User: What surface does this minibinder cover on its target, dihydrofolate reductase from Halobacteria?

Target sequence: MAGDSASSMEIALIAAVAENRVIGDDGGMPWHYPADLAHFKETTMGHPVIMGRVTYESIAGQLGGPLPGRTNVVVTRSGVDAPDEVVQVGSVDAAVEAAAEVAAETGAETAFVAGGATVYEAFLDRADRLVLTEVPGEPEGDTRFPERDPAAWTEVEREREGELSFVTYERR

Starting binder: RSLLEELFAFVDENFPRSAPEFRAIVLDGSLSVAEKAQAIRERLGDDAEIAALSLLQYEYVVNR

Modelled complex:
Amino acid sequence: MAGDSASSMEIALIAAVAENRVIGDDGGMPWHYPADLAHFKETTMGHPVIMGRVTYESIAGQLGGPLPGRTNVVVTRSGVDAPDEVVQVGSVDAAVEAAAEVAAETGAETAFVAGGATVYEAFLDRADRLVLTEVPGEPEGDTRFPERDPAAWTEVEREREGELSFVTYERR
Amino acid sequence: RSLLEELFAFVDENFPRSAPEFRAIVLDGSLSVAEKAQAIRERLGDDAEIAALSLLQYEYVVNR
């Protein structure tokens, strides 16, 4: 049963984060972990996914289009070249509103925020959960996951897979 | 073990039906990186997302 008939959508940040908080380097990730890509797909499938322009262009360039099976919500003031099914918005508030409309229509209860760093920073204070993959090492990189107050977050799940740990935090 | 061998092992284990075609695409020296990505998109169906993004990560790491 739904928690209440008017319940709002939850927001979760999803990211792979190295020990030095690096999440990427100018259009790429400085690591190769296909298991994390599988985890990302499985976790986000059927949910709206909010991302910035650079993240969208990287994914869409490689896939020939948006993430399939998920409504892509792209936060950009300048726009992106994208199919009509990609929702383009100019602000955090508009992104949340668009994701909530999609979630209401599809029955999804969570919108995922998939980066990059500026988008993670913009959504951190709104997030109910952090779905993080802890990647070993301290690679060089030019983008980092935002620092957060550890007292504000409680680890509720951890699962090791090879060198990776998939960790979920909930806001206290 | 090389990163390429790790990628093939991952695909063999998780996408056994797509694995032979993935390997053939990746090892085809006549295809550019972009052409390999396109072939993966066109031919690997539901496995294409993970396969194409994994190849992208692999290419990024080995060419740094």

Model: It covers the target's loop from Asp25 to His32, the helix from Pro34 to Lys41, and a neighboring patch around Gln62, Leu63 and Arg70. The binder's fourth helix supplies most of the contacts, helped by its first and third. All structures and binding outcomes here are computed predictions, not measurements.

User: Is Arg41→Glu in the binder likely to hurt the interaction?

Model: Yes, predicted binding weakens. Arg41, in the third helix, hydrogen-bonds to the backbone of target Gln62 and lies against Leu63 and Gly64. Glutamate keeps only the Leu63 contact, probably because it is shorter and cannot donate that bond. Binder Ala52 also loses its backbone bond to target Gln62.

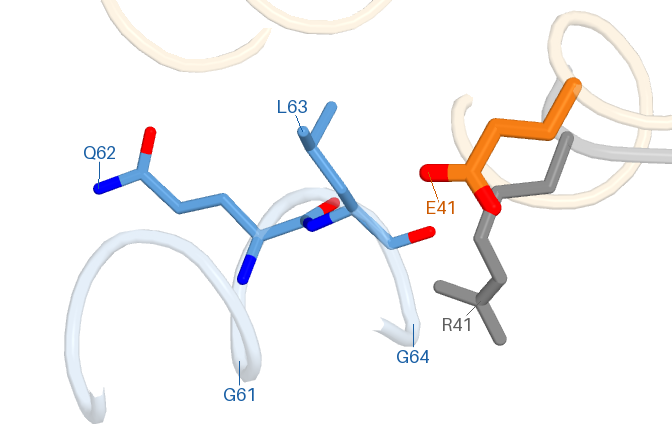
Arg41→Glu beside target Gly61, Gln62, Leu63 and Gly64, with the old side chain gray, the new one orange and target residues blue. Throughout, dashed lines are the polar contacts of just the one model drawn; the text counts only contacts that most of the models share.

User: Would Gln57→Met be a step backward?

Model: Yes, a large one in the predictions. Gln57, in the fourth helix, touches target His32 and Leu37 and hydrogen-bonds to the backbone of Tyr33. With methionine, no reliable binding arrangement emerges, which suggests that the polar amide matters.

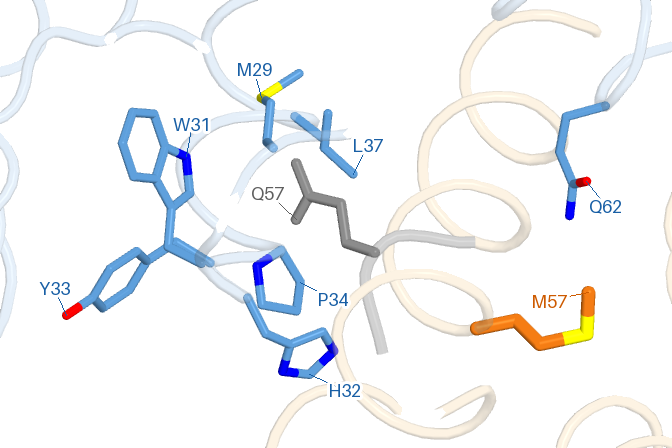
Gln57→Met, overlaid on the earlier pose, near target His32, Tyr33 and Leu37.

User: Were the binder to carry Ala48→Leu, Glu49→Asp, Ile50→Glu and Gln57→Arg, how would it fare?

Model: It is predicted to fare far worse, and cannot be placed with confidence. Binder Ala48 has no steady contact, but Glu49 forms a salt bridge with target Arg70, and Ile50 rests on target Leu37, Ala38 and Lys41. Shortening the acid, charging a hydrophobic contact or replacing Gln57's amide could each contribute.

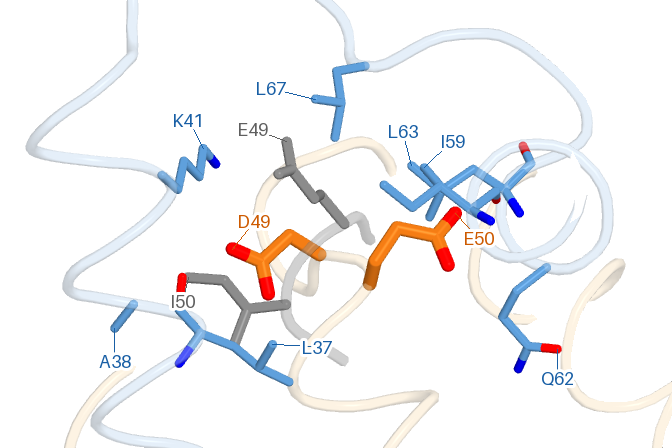
Ile50→Glu and Glu49→Asp, overlaid on the earlier pose, near target Leu37, Ala38, Lys41 and Leu63.

User: Tell me whether Glu49→Phe affects binding.

Model: It seems to: modelled binding weakens sharply, leaving no dependable pose. Glu49 lies along target Lys41 and Leu63 while pairing with Arg70. Phenylalanine offers a bulky ring and no charge, a plausible mismatch for this basic patch.

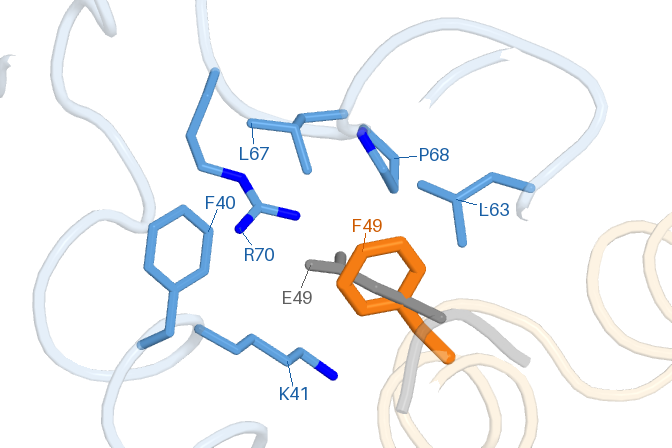
Glu49→Phe among target Lys41, Leu63 and Arg70.

User: Is Ile50→Met likely to hurt?

Model: Yes, it is expected to. Methionine meets the same target residues, Leu37, Ala38 and Lys41, but binder Ala52 and Ser54 lose their backbone hydrogen bonds to target Gln62 and His32. The longer side chain may disturb how the fourth helix sits.

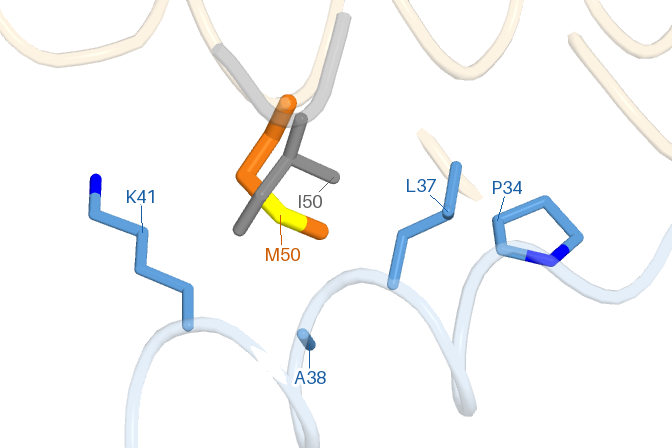
Ile50→Met beside target Pro34, Leu37, Ala38 and Lys41.

User: Would Tyr60→Phe set the binder back?

Model: No, it is a predicted step forward, and becomes the best design so far. Tyr60, late in the fourth helix, hydrogen-bonds to the side chain and backbone of target Asp25 and covers Gly28, Met29 and Pro30. Phenylalanine keeps only Gly28, so the contacts alone don't explain the gain.

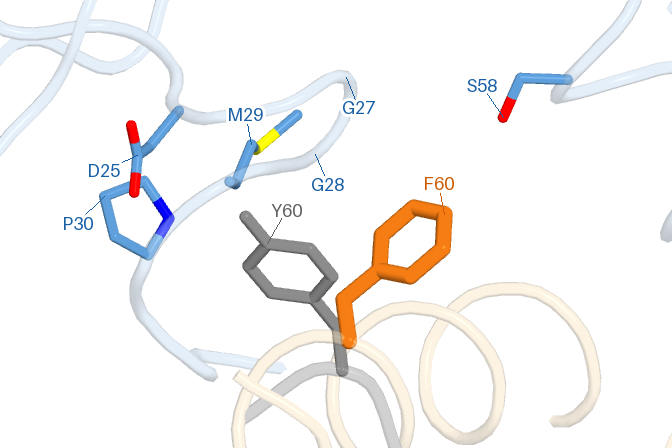
Tyr60→Phe near target Asp25, Gly28, Met29 and Pro30.

User: How would Leu7→Val, Phe10→Asn, Leu56→Met and Phe60→Trp fare against that design?

Model: Likely worse, by the predictions. Binder positions 7 and 56 still touch target His32 and Gln62 respectively, and Trp60 spreads over the target's Asp25 loop. Asn10, in the first helix, trades contact with target Ala35 for a hydrogen bond to His32. Binder Asn14 gains contacts, while Ser54 and Tyr58 lose packing. No single edit can be blamed.

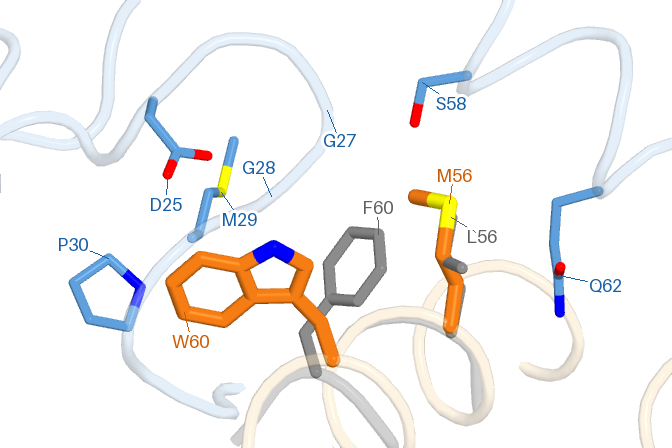
Phe60→Trp and Leu56→Met with target Asp25, Gly28, Met29, Pro30 and Gln62.

User: Tell me whether Arg41→Pro makes a difference.

Model: It appears to: computed binding is far weaker, and the binder's placement becomes uncertain. Proline cannot reproduce arginine's bond to the backbone of target Gln62, and it may also distort the third helix.

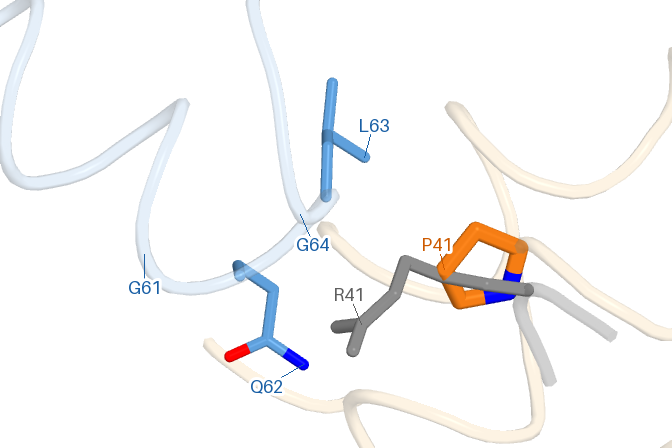
Arg41→Pro beside target Gly61, Gln62, Leu63 and Gly64.

User: Is Ala37→Arg likely to harm the interaction?

Model: Yes, the predicted harm is large. Binder Ala37, in the third helix, only grazes target Gln62. Arginine presses against that residue and hydrogen-bonds to it, but binder Arg41 loses its own bond to the Gln62 backbone. The two arginines, a helical turn apart, may compete.

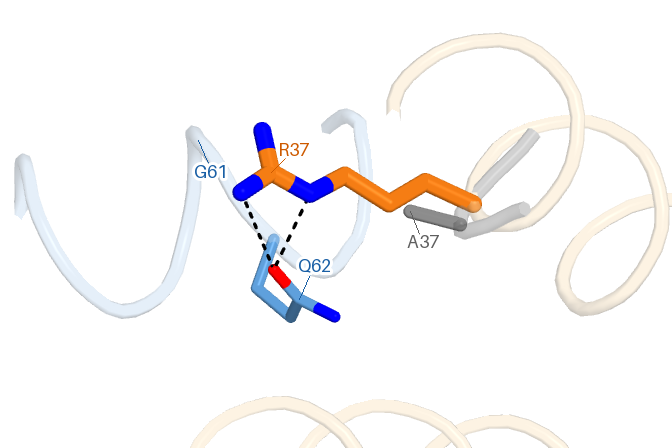
Ala37→Arg near target Gly61 and Gln62.

User: Would Asp46→Gln, Leu53→Asp, Leu56→Ala and Gln57→Met be a step backward?

Model: Yes, modelled binding worsens greatly, with no trustworthy pose. Binder Asp46, in a loop, makes a backbone hydrogen bond to target Lys41. Leu53 nestles among target Leu37, Gln62 and Leu63, and binder Leu56 leans on Gln62. An acid between leucines is probably costly, but Gln57→Met is already damaging alone, and this round cannot separate the effects.

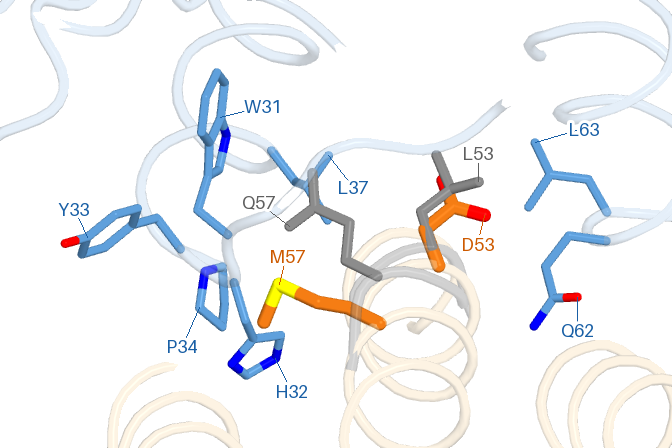
Gln57→Met and Leu53→Asp, overlaid on the earlier pose, near target His32, Leu37, Gln62 and Leu63.

User: Were the binder to carry Ile50→Val, how would it compare with the best design so far?

Model: It is predicted to be far better, so Val50 is carried forward with Phe60. Valine touches the same target residues, Leu37, Ala38 and Lys41, so no new contact explains this. Since the longer methionine does worse, a compact branched side chain may let the fourth helix sit more comfortably against the target's helix.

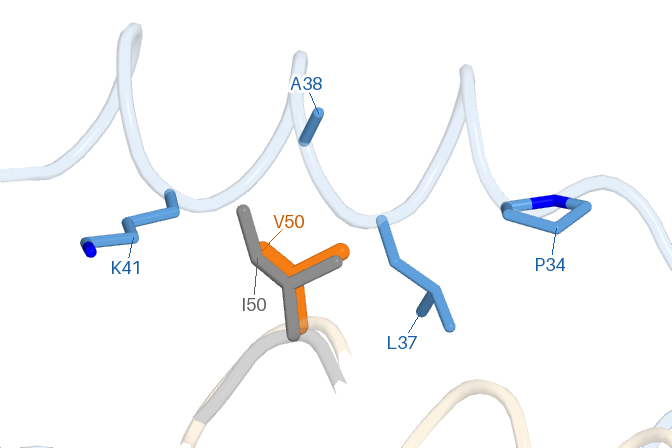
Ile50→Val beside target Pro34, Leu37, Ala38 and Lys41.

User: Tell me whether Phe60→Tyr affects binding now.

Model: It seems to: predicted binding weakens, and Phe60 stays. Here both rings cover target Gly28, Met29 and Pro30, and tyrosine restores the hydrogen bonds to Asp25. Those bonds may not repay the cost of stripping water from the hydroxyl and the acid.

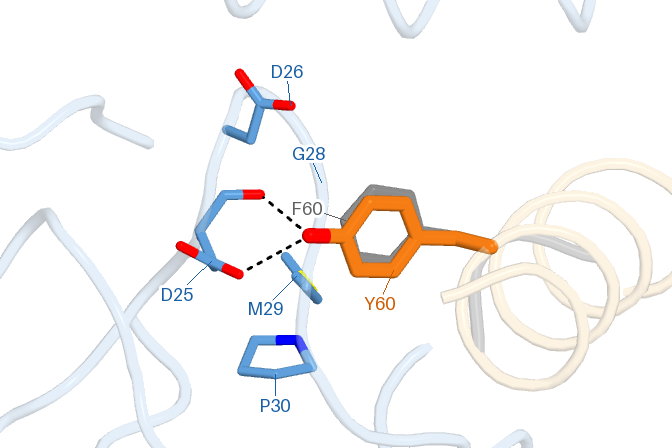
Phe60→Tyr near target Asp25, Gly28, Met29 and Pro30.

User: Is Ser54→Glu likely to hurt?

Model: Yes, severely in the predictions, which find no convincing complex. Ser54, in the fourth helix, makes a backbone hydrogen bond to target His32 and sits against Pro34. There is probably too little room for a long, charged side chain.

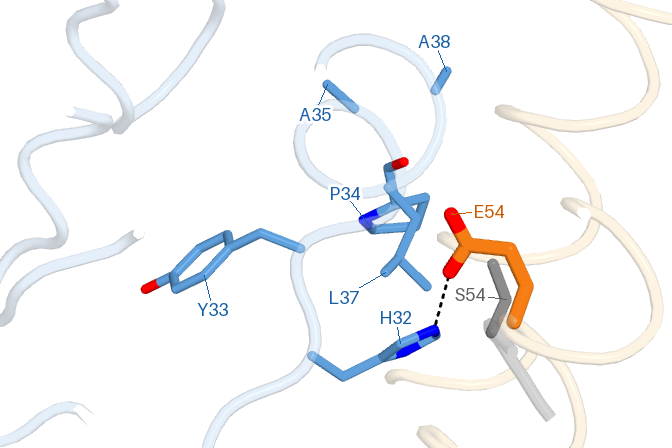
Ser54→Glu beside target His32, Tyr33, Pro34 and Leu37.

User: Would Leu53→Tyr be a setback?

Model: Yes, computed binding is much worse. Tyrosine still contacts target Leu37, Gln62 and Leu63, but neighboring binder Ala52 loses its backbone bond to Gln62. The larger, more polar ring may crowd a site that suits leucine.

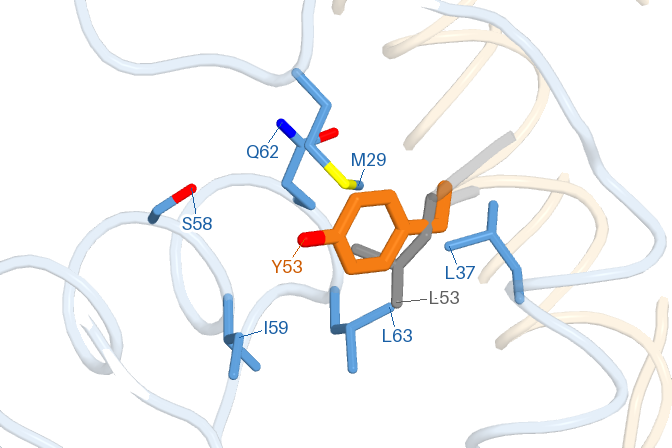
Leu53→Tyr among target Leu37, Gln62 and Leu63.

User: How would the binder fare with Glu49→Gly?

Model: It is expected to do far worse than the best design so far, and its position on the target is unresolved. Glycine has no side chain to pair with target Arg70 or lie along Lys41 and Leu63, and it may loosen the fourth helix.

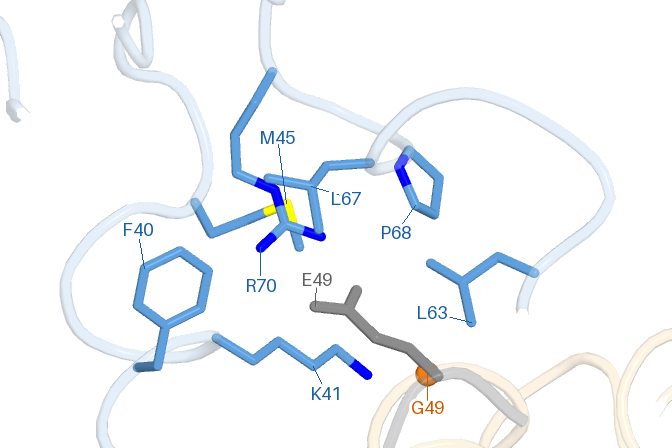
Glu49→Gly, overlaid on the earlier pose, near target Lys41, Leu63 and Arg70.

User: Tell me whether Leu7→Ser changes binding.

Model: It appears to: predicted binding drops steeply. Leu7, in the first helix, rests against target His32. Serine replaces that packing with a hydrogen bond, and binder Ser54 gains one to His32 too. Nonpolar cover for the histidine seems worth more than these bonds.

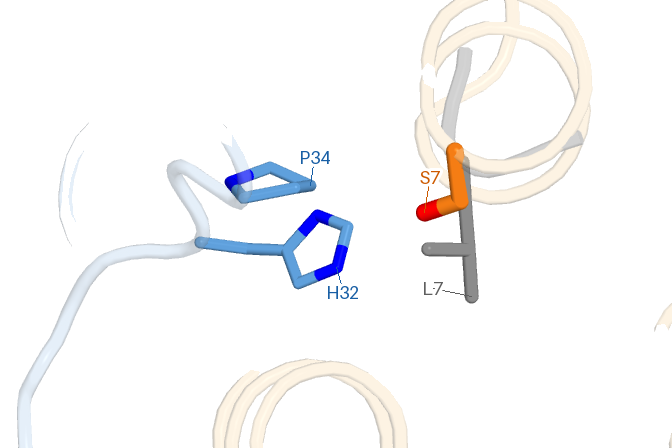
Leu7→Ser near target His32 and Pro34.

User: Is Glu49→Val likely to damage the interaction?

Model: Yes, the modelled loss is large, with no reliable docking. Valine is short and uncharged, so it cannot replace the salt bridge to target Arg70, the likeliest reason.

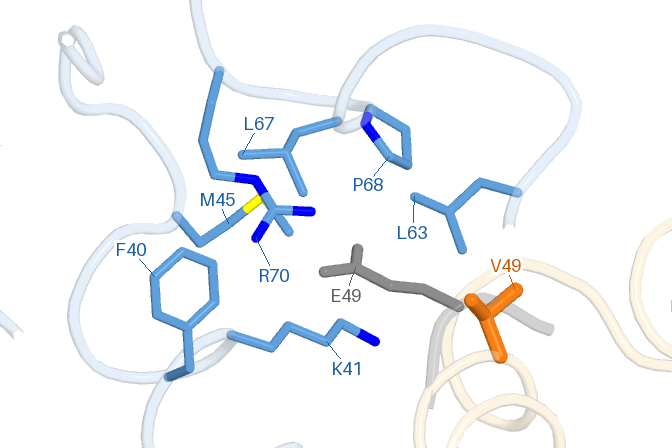
Glu49→Val near target Lys41, Leu63 and Arg70.

User: Would Leu7→Met, Phe15→Tyr, Ala52→Val and Phe60→Tyr be a step backward?

Model: No, a predicted step forward, and all four enter the best design so far. Met7 keeps the packing on target His32. Tyr15, in a loop, brushes target Ala38, where phenylalanine has no steady contact. Val52 skims target Gln62 and Leu63 without alanine's backbone bond, while binder Arg41 gains a bond to the backbone of target Gly61. Tyr60 covers target Gly28 and Met29, giving up Pro30 and making no bond to Asp25. The gain belongs to the combination, especially as Phe60→Tyr alone is unfavorable.

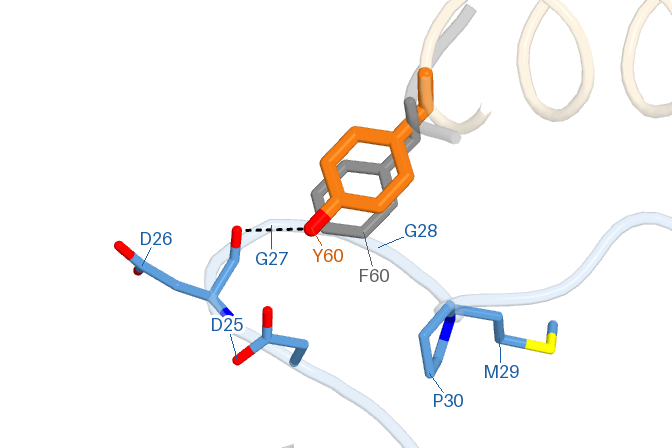
Phe60→Tyr beside the target loop from Asp25 to Pro30.

User: Were that design to carry Glu49→Trp, how would it fare?

Model: Far worse, according to the predictions, and without a credible pose. Tryptophan may crowd target Lys41 and Leu63, but small replacements also fare badly, so losing the pairing with target Arg70 is the more consistent explanation.

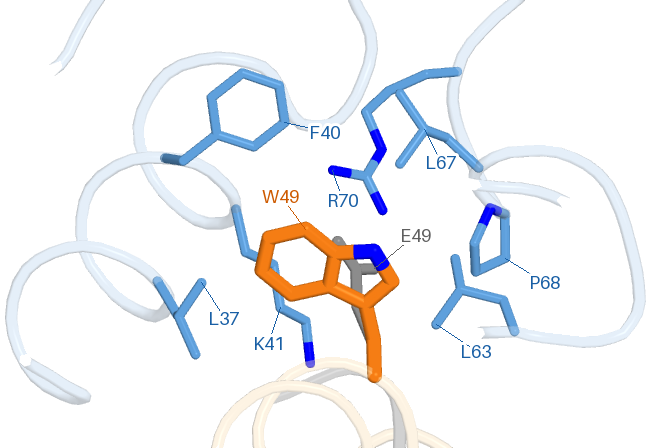
Glu49→Trp among target Lys41, Leu63 and Arg70.

User: Which design is best overall, and what does this target want from a binder?

Model: The best carries Leu7→Met, Phe15→Tyr, Ile50→Val and Ala52→Val, with position 60 back at tyrosine. It is predicted to bind far better than the start, with a confidently modelled interface.

Final binder: RSLLEEMFAFVDENYPRSAPEFRAIVLDGSLSVAEKAQAIRERLGDDAEVAVLSLLQYEYVVNR

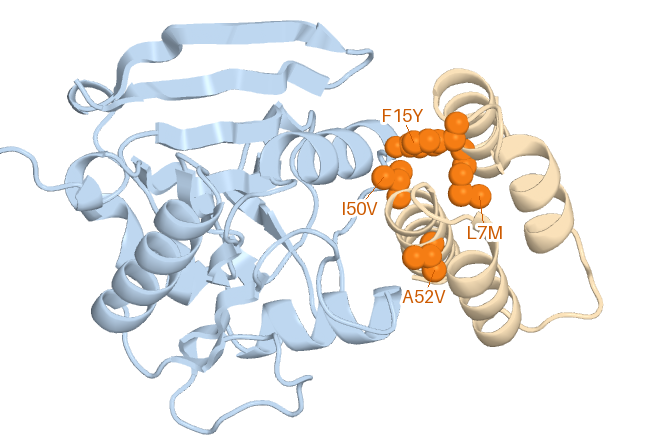
The whole final complex, with the target pale blue, the binder pale orange and side chains that differ from the start as orange spheres.

The predictions favor a closely fitting fourth helix: glutamate at 49 to pair with target Arg70, compact valine at 50 against target Leu37 and Ala38, leucine at 53 between target Leu37 and Leu63, and small serine at 54 and glutamine at 57 near target His32. Around that helix, they favor arginine at 41 to bond with the target backbone near Gln62, and a nonpolar side chain at 7 against target His32. At 60, an aromatic ring covers the target loop; phenylalanine wins the direct comparisons, though the best combination carries tyrosine.

They disfavor uncharged residues at 49, extra bulk at 50, 53 or 54, glutamate or proline at 41, and a second arginine at 37. Added hydrogen bonds are no guarantee of better predicted binding, particularly when they displace existing packing or another bond.